# Fitting a nanobody to the human CSF-1 receptor

The nanobody covers a face of β-strands, and a neighboring loop, on an Ig-like C2-type domain of the human macrophage colony-stimulating factor 1 receptor. Its CDR3 pairs with one strand, while CDR1, CDR2 and the framework meet the surrounding surface.

Target sequence: AYLNLSSEQNLIQEVTVGEGLNLKVMVEAYPGLQGFNWTYLGPFSDHQPEPKLANATTKDTYRHTFTLSLPRLKPSEAGRYSFLARNPGGWRALTFELTLR

Starting nanobody: QVQLVESGGGLVQAGGSLRLSCAASGRTFSEYTSGWFRQAPGKEREFVAVVYPGGGDTDYAHSVKGRFTISRDNAKNTVYLQMNSLKPEDTAVYYCAVIRFSGRGFSYNYWGQGTQVTVSS

A model of the two together, with the target as the first chain:
């Protein structure tokens, strides 16, 4: 069994308030995923980001792309975002950090 | 609703150590992501450390890697932060956070009230 997460994007990004942003995680999983989630690790505890989420399976049934979209970044949406996934091979996480320009 | 109670803060000299604890009330929740954040006066809250379910993955802010260790005891529903080689710049209110694994979608942090750590020179 295996579970691998990666991204073509820099995991630490400088971002601009008001612009659109997409975070993409590529997943290689065998057996397939039992579950996943995106989470906001902070720091802004009083604000819950409302991102748009999407996923796609590639031509290989073992590859998936998950996207978290923030179409118009608010200052309170800066900070750390984590993608967490699970299959029989265990748990894996990939974390992005968004710093305001 | 889960209640988080941090403890173990205090005043310590530079070079010293402290161990913070974060106890969650209620039943043990084995699929929580748990973490520590801190906020110094006049600064934004910043990430310190996180531990994911399954007992394997951890991550640390660069400024604390090698000095701080996050751990969890699922039987006690408790997360710890061992802080060694403390520096005055580690002075902050330290917050515990947990996130339940939903298995889909987007999940929200649940924060504690914070515990003060003061490192004197």
């Amino acid at each position: 069994a295996y579970l691998n997460l990666s991204s073509e994007q820099n995991l630490i990004q400088e971002v601009t308030v008001g612009e659109g942003l997409n975070l993409k995680v590529m997943v290689e999983a065998y057996p397939g995923l039992q579950g996943f989630n995106w989470t906001y690790l902070g720091p802004f505890s009083d604000h819950q980001p409302e991102p748009k989420l999407a996923n796609a399976t590639t031509k290989d049934t073992y590859r998936h792309t998950f996207t978290l979209s923030l179409p118009r970044l608010k200052p309170s949406e800066a900070g750390r975002y984590s993608f967490l996934a699970r299959n029989p091979g265990g748990w894996r996480a990939l974390t992005f950090e968004l710093t305001l320009r | 609703q889960v209640q988080l109670v941090e403890s173990g803060g205090g005043l310590v000299q530079a070079g010293g150590s402290l161990r913070l604890s974060c106890a969650a009330s209620g039943r043990t929740f084995s699929e929580y992501t748990s973490g520590w954040f801190r906020q110094a006066p006049g600064k934004e809250r910043e990430f310190v450390a996180v531990v994911y379910p399954g007992g394997g993955d951890t991550d640390y802010a660069h400024s604390v890697k090698g000095r701080f260790t996050i751990s969890r005891d699922n039987a006690k529903n408790t997360v710890y932060l061992q802080m060694n080689s403390l520096k005055p710049e580690d002075t902050a209110v330290y917050y515990c956070a947990v996130i339940r694994f939903s298995g889909r979608g987007f999940s929200y942090n649940y924060w504690g009230q914070g515990t003060q750590v003061t490192v004197s020179s």

All structures and binding outcomes here come from computed predictions of the interface, not from measurement. Numbering is sequential along each chain. Each step changes the template, the best nanobody so far.

## 1. What does I99N/N109L do?

The pair is predicted to be beneficial and becomes the template. In CDR3, Ile99 only grazes the target, whereas Asn99 hydrogen-bonds to its Thr39. Leu109 trades a hydrogen bond with the target's Tyr40 backbone for packing against its Leu41. Both new side chains match their neighbors in polarity, so either could help.

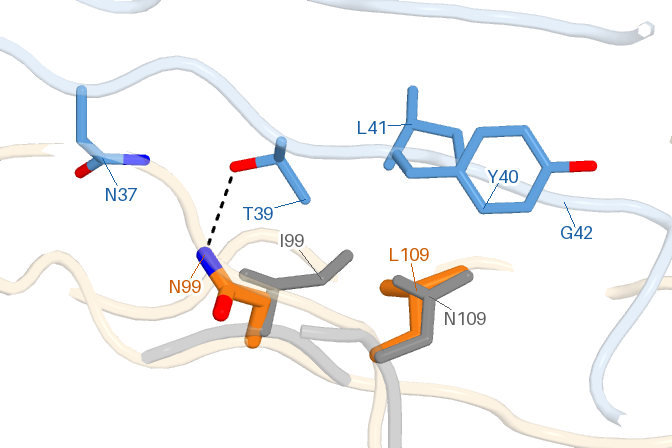
I99N/N109L near target Thr39, Tyr40 and Leu41, with old side chains gray, new ones orange and target residues blue. Dashes in these pictures mark polar contacts in a single prediction; the text counts only contacts that most of the models share.

## 2. How does R104G/F106L fare?

Computed binding goes down, so the template stays. Gly104 preserves CDR3's backbone bond to target Phe36. Leu106 still meets target Trp38, Thr39 and Pro51, but lacks phenylalanine's reach to Tyr40, Pro49, Leu68 and Tyr81, probably leaving this largely hydrophobic patch underfilled.

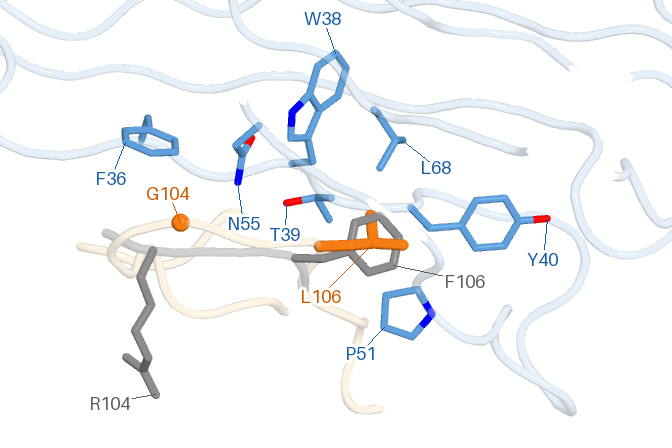
R104G/F106L with target Phe36, Trp38, Tyr40 and Leu68.

## 3. What follows from T33N/S107H?

The variant ranks far lower. CDR1 position 33 remains a marginal contact. In CDR3, His107 keeps the backbone pairing but loses serine's hydrogen bonds to target Asn37 and Thr39. The nanobody's Glu31 also loses its salt bridge to target Arg86. Histidine's bulk may disturb the fit, though its effect is not isolated.

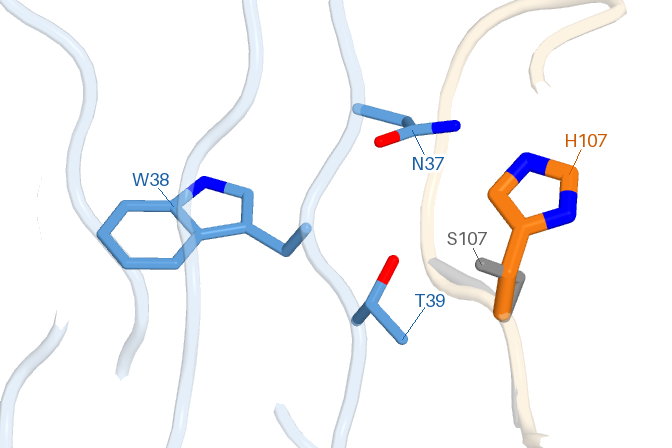
S107H beside target Asn37, Trp38 and Thr39.

## 4. What happens with Y52L/F101D?

This pair is computed to be highly unfavorable. CDR3's Phe101 lies against target Gly35, Phe36, Asn37, Leu84, Arg86 and Trp91, whereas Asp101 merely brushes Asn37. A small, charged group seems a poor substitute for that ring. In CDR2, Leu52 keeps target Ala93 but loses Ser82 and the hydrogen bond to Thr95.

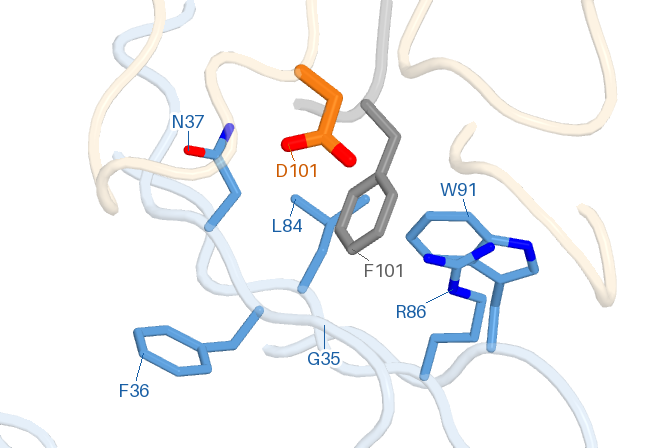
F101D among target Phe36, Asn37, Leu84 and Trp91.

## 5. Where does G54N/S102W rank?

It comes out far behind in the prediction. Asn54 in CDR2 packs against target Trp91, which glycine hardly reaches. Trp102, however, finds no stable partner, and CDR3 loses hydrogen bonds from positions 102 and 107 to target Asn37 and from 104 to target Phe36. The large ring may distort the loop.

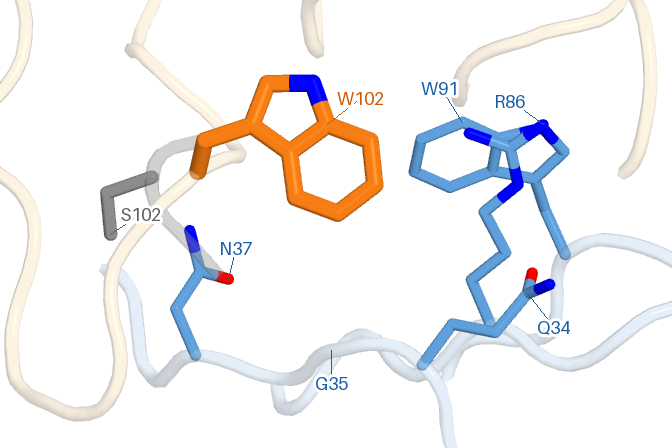
S102W near target Gly35, Asn37 and Trp91.

## 6. What is the effect of D59Q/F101A?

Computed binding drops sharply. Gln59 in CDR2 exchanges a salt bridge with target Arg80 for a hydrogen bond to target Thr95. Of the broad patch under Phe101, alanine reaches only target Trp91. Lost charge pairing and lost packing could both contribute.

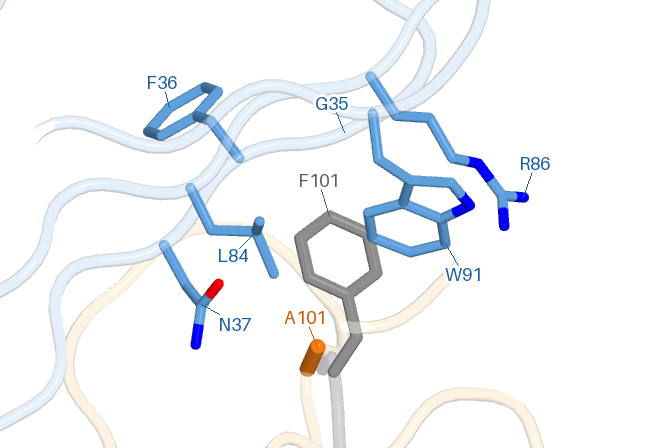
F101A facing target Phe36, Leu84 and Trp91.

## 7. How does P53T/L109G compare?

It ranks far lower, with no reliable model of the complex. In the template, CDR2's Pro53 rests on target Leu84 and Trp91, and CDR3's Leu109 on target Leu41. The changes may weaken this packing and loosen both loops, but the new contacts are unknown.

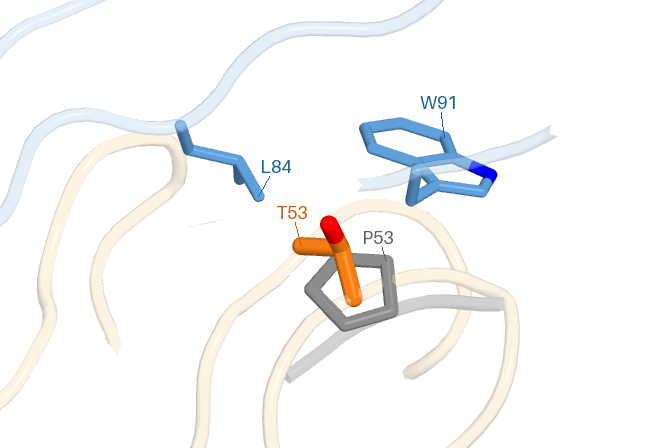
P53T, laid onto the template's pose, with target Leu84 and Trp91.

## 8. What comes of Y52F/S102G?

The pair is predicted to be strongly deleterious, and its placement is uncertain. Phe52 lacks the hydroxyl that bonds to target Thr95. Glycine may add flexibility where Ser102's backbone bonds to target Asn37. This step alone cannot separate the two effects.

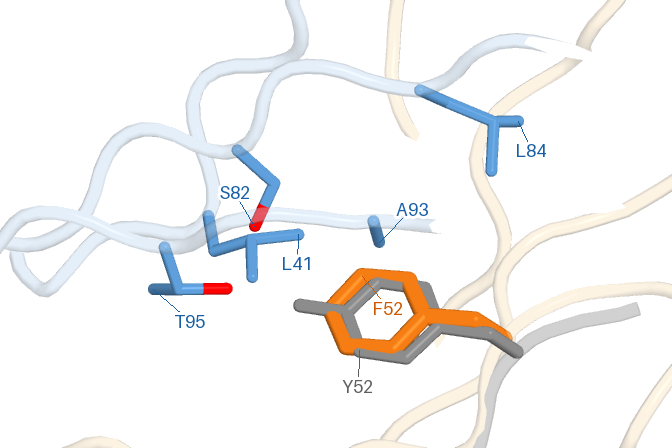
Y52F near target Ser82, Ala93 and Thr95.

## 9. What comes of Y52F/S107G?

Computed binding goes up, and both changes enter the template. Phe52 gives up the bond to target Thr95 but adds hydrophobic Leu84 to its contacts with Ser82 and Ala93. Gly107 sheds serine's side-chain bonds while still pairing with the backbone of target Trp38 and Tyr40. The nanobody's Asp57 gains a bond to the target's Ala93 backbone. Since Phe52 is accepted here, S102G is the likelier problem in step 8.

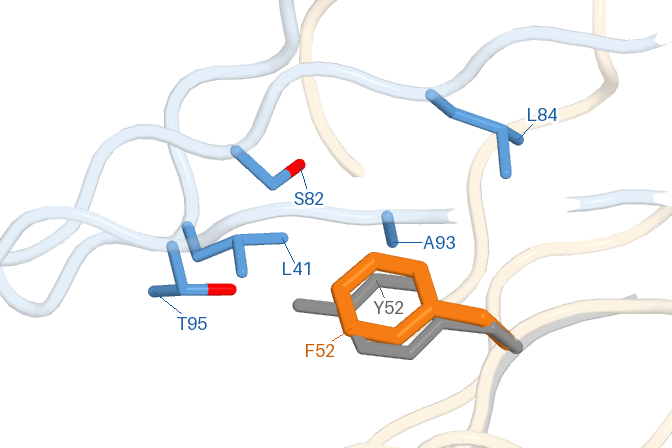
Y52F with target Ser82, Leu84 and Ala93.

## 10. How does F52D/D59V fare?

It falls far behind in the prediction, without a trustworthy pose. Asp52 would put charge where phenylalanine covers target Leu84 and Ala93, and Val59 cannot form the salt bridge to target Arg80. Either mismatch could be responsible.

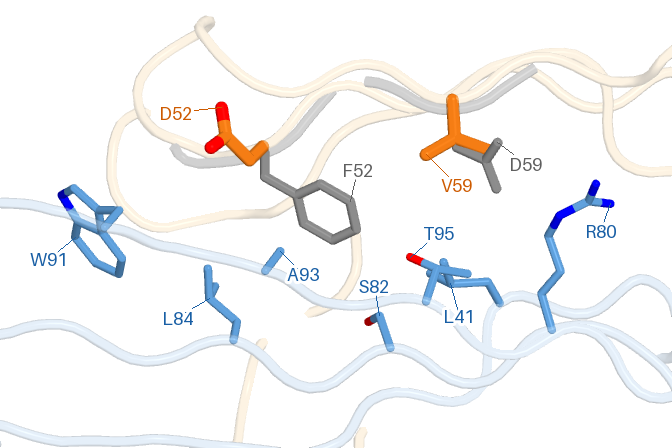
F52D/D59V, laid onto the template's pose, near target Arg80, Leu84 and Ala93.

## 11. What does E31K/F52N do?

The pair is computed to be unfavorable. Lys31 in CDR1 replaces the salt bridge to target Arg86 with a like charge, which presumably repels it. Polar Asn52 only skims target Leu84 and Ala93, where phenylalanine packs.

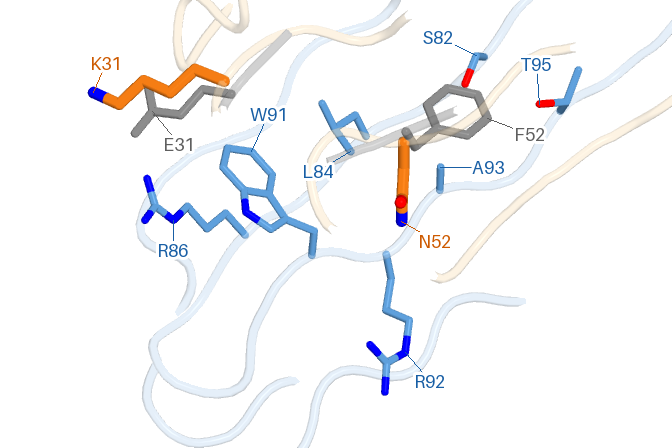
E31K/F52N beside target Leu84, Arg86 and Ala93.

## 12. What happens with N99I/G105W?

Computed binding goes down steeply. Ile99 still touches target Thr39 but loses the template's hydrogen bonds to it and Asn37. Trp105 keeps its backbone bond to target Trp38 and adds packing on target Phe36, Pro51, Ala54 and Asn55. Further along, CDR3 loses bonds to the backbone of target Tyr40 and Pro49, suggesting that the added bulk shifts the loop.

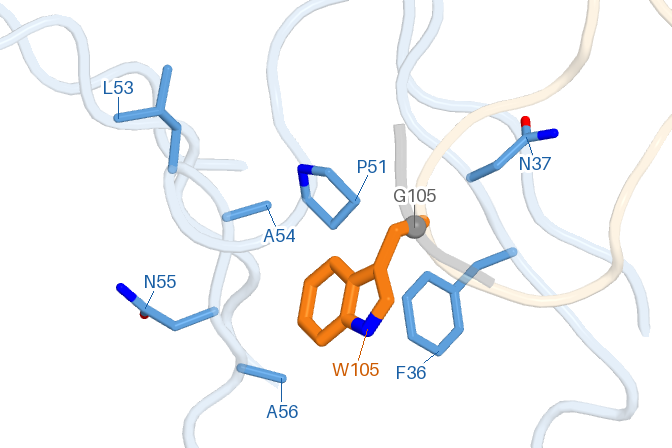
G105W among target Phe36, Pro51, Ala54 and Asn55.

## 13. Where does G54F/L109I rank?

It ranks much lower. Phe54 packs against target Arg86 and Trp91, where glycine makes little contact. Ile109 keeps target Leu41 and adds a backbone bond to target Gln48. Meanwhile, nanobody Asp57, Gly107 and Tyr108 each lose a hydrogen bond to the target's backbone, perhaps because the new shapes displace the loops.

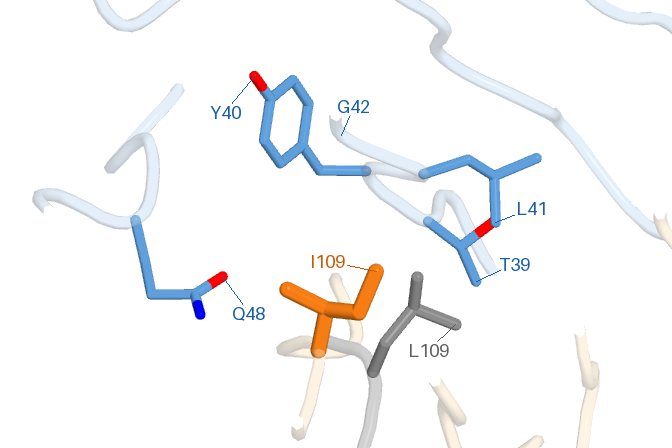
L109I near target Tyr40, Leu41 and Gln48.

## 14. What follows from T58I/G107D?

The variant comes out ahead in the prediction and becomes the template. Asp107 hydrogen-bonds to target Asn37, keeping the backbone pairing with Trp38 but not Tyr40. Framework Phe37 and Arg45 engage target Phe44, while the nanobody's Leu109 leaves target Leu41. CDR2 position 58 has no lasting contact before or after, so Asp107 is the more visible candidate, though Ile58 could act indirectly.

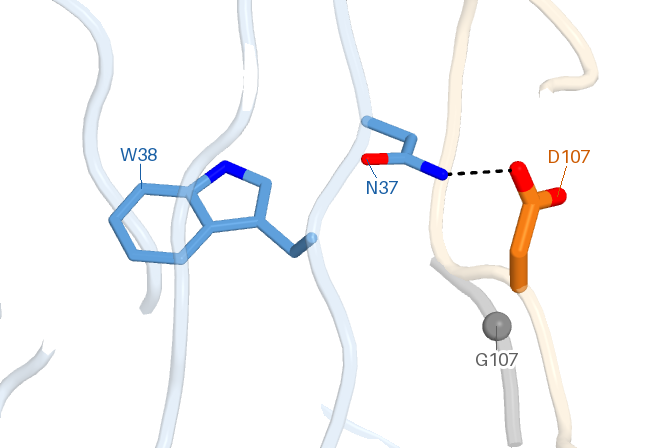
G107D beside target Asn37 and Trp38.

## 15. How does P53G/L109M compare?

It is predicted to be strongly deleterious. Gly53 loses proline's packing on target Leu84 and scarcely reaches Trp91. Met109 keeps target Thr39 but loses target Phe44, as do framework Phe37 and Arg45. Thinner hydrophobic packing at both sites is a plausible cause.

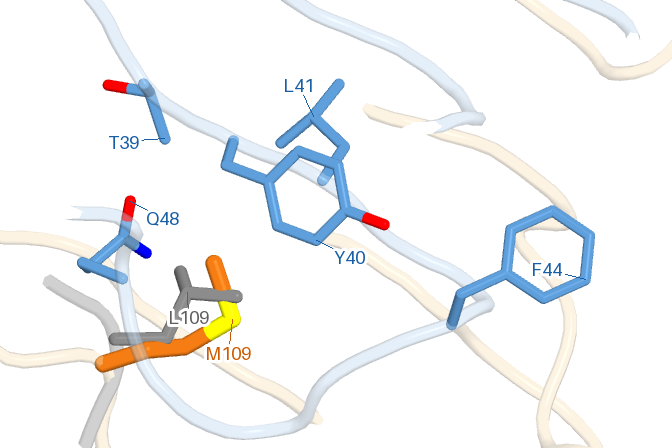
L109M with target Thr39, Leu41 and Phe44.

## 16. What is the effect of D59S/F101L?

Computed binding goes down. Ser59 loses the salt bridge to target Arg80. Leu101 retains much of phenylalanine's patch but misses target Leu84 and Arg86, and framework contacts around target Phe44 rearrange. The retained packing may explain why the setback is milder than in step 6.

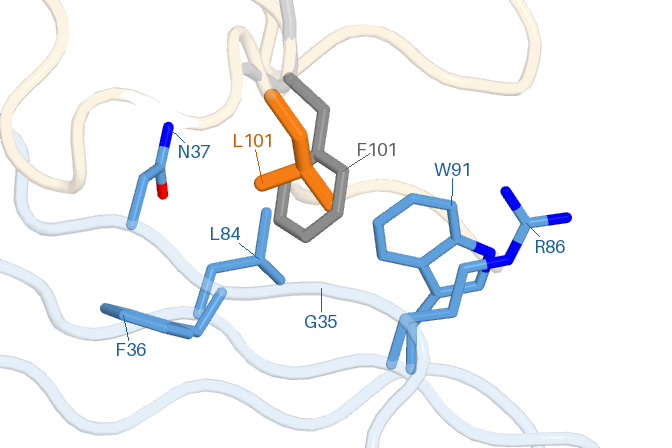
F101L among target Phe36, Leu84, Arg86 and Trp91.

## 17. What does F52L/P53N do?

This pair ranks far lower and yields no dependable pose. Phe52 and Pro53 together cover target Ser82, Leu84, Trp91 and Ala93. Removing both rings probably spoils the shape of this CDR2 surface.

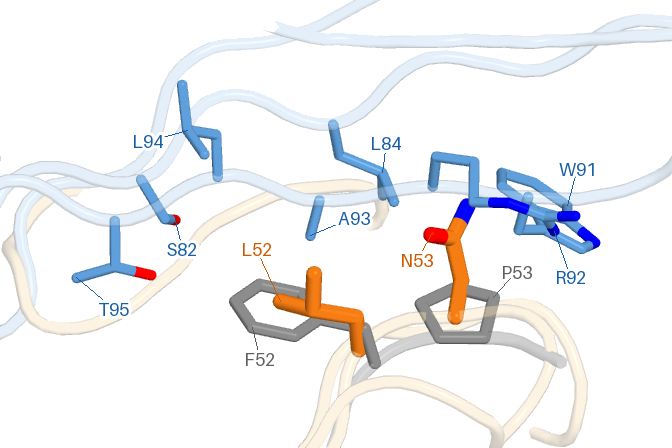
F52L/P53N, laid onto the template's pose, near target Ser82, Leu84, Trp91 and Ala93.

## What does this target want from a binder?

The best design is that of step 14, carrying Y52F/T58I/I99N/S107D/N109L. Its predicted binding is far above the starting nanobody's, and its interface is modelled with confidence.

Final nanobody: QVQLVESGGGLVQAGGSLRLSCAASGRTFSEYTSGWFRQAPGKEREFVAVVFPGGGDIDYAHSVKGRFTISRDNAKNTVYLQMNSLKPEDTAVYYCAVNRFSGRGFDYLYWGQGTQVTVSS

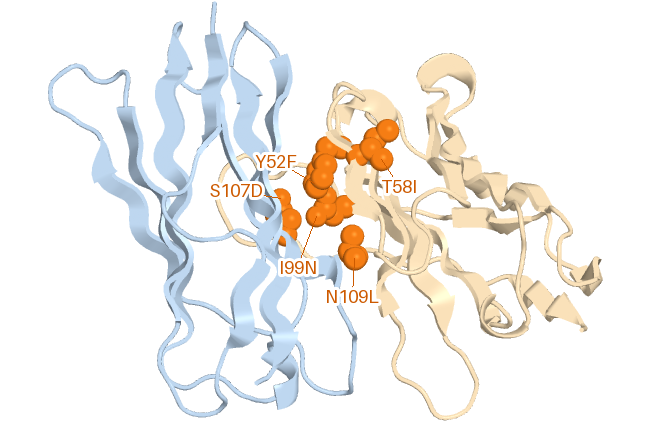
The final complex, with the target pale blue, the nanobody pale orange and side chains that differ from the start as orange spheres.

Because the changes come in pairs, preferences at single positions are inferences. The predictions favor a CDR3 whose backbone pairs with target Phe36 and Trp38, anchored by aromatic Phe101 and Phe106. Short polar side chains, Asn99 and Asp107, suit target Thr39 and Asn37, while Leu109 and the framework cover target Phe44. In CDR2, nonpolar Phe52 and Pro53 fit the patch around target Leu84. Acidic residues at nanobody positions 31 and 59 complement target Arg86 and Arg80.

The predictions disfavor shrinking the aromatic anchors, replacing Pro53 or Ser102, removing either salt bridge, and putting larger residues in place of the nanobody's Gly54 or Gly105. Added packing tends not to pay when the loops lose backbone hydrogen bonds along with it.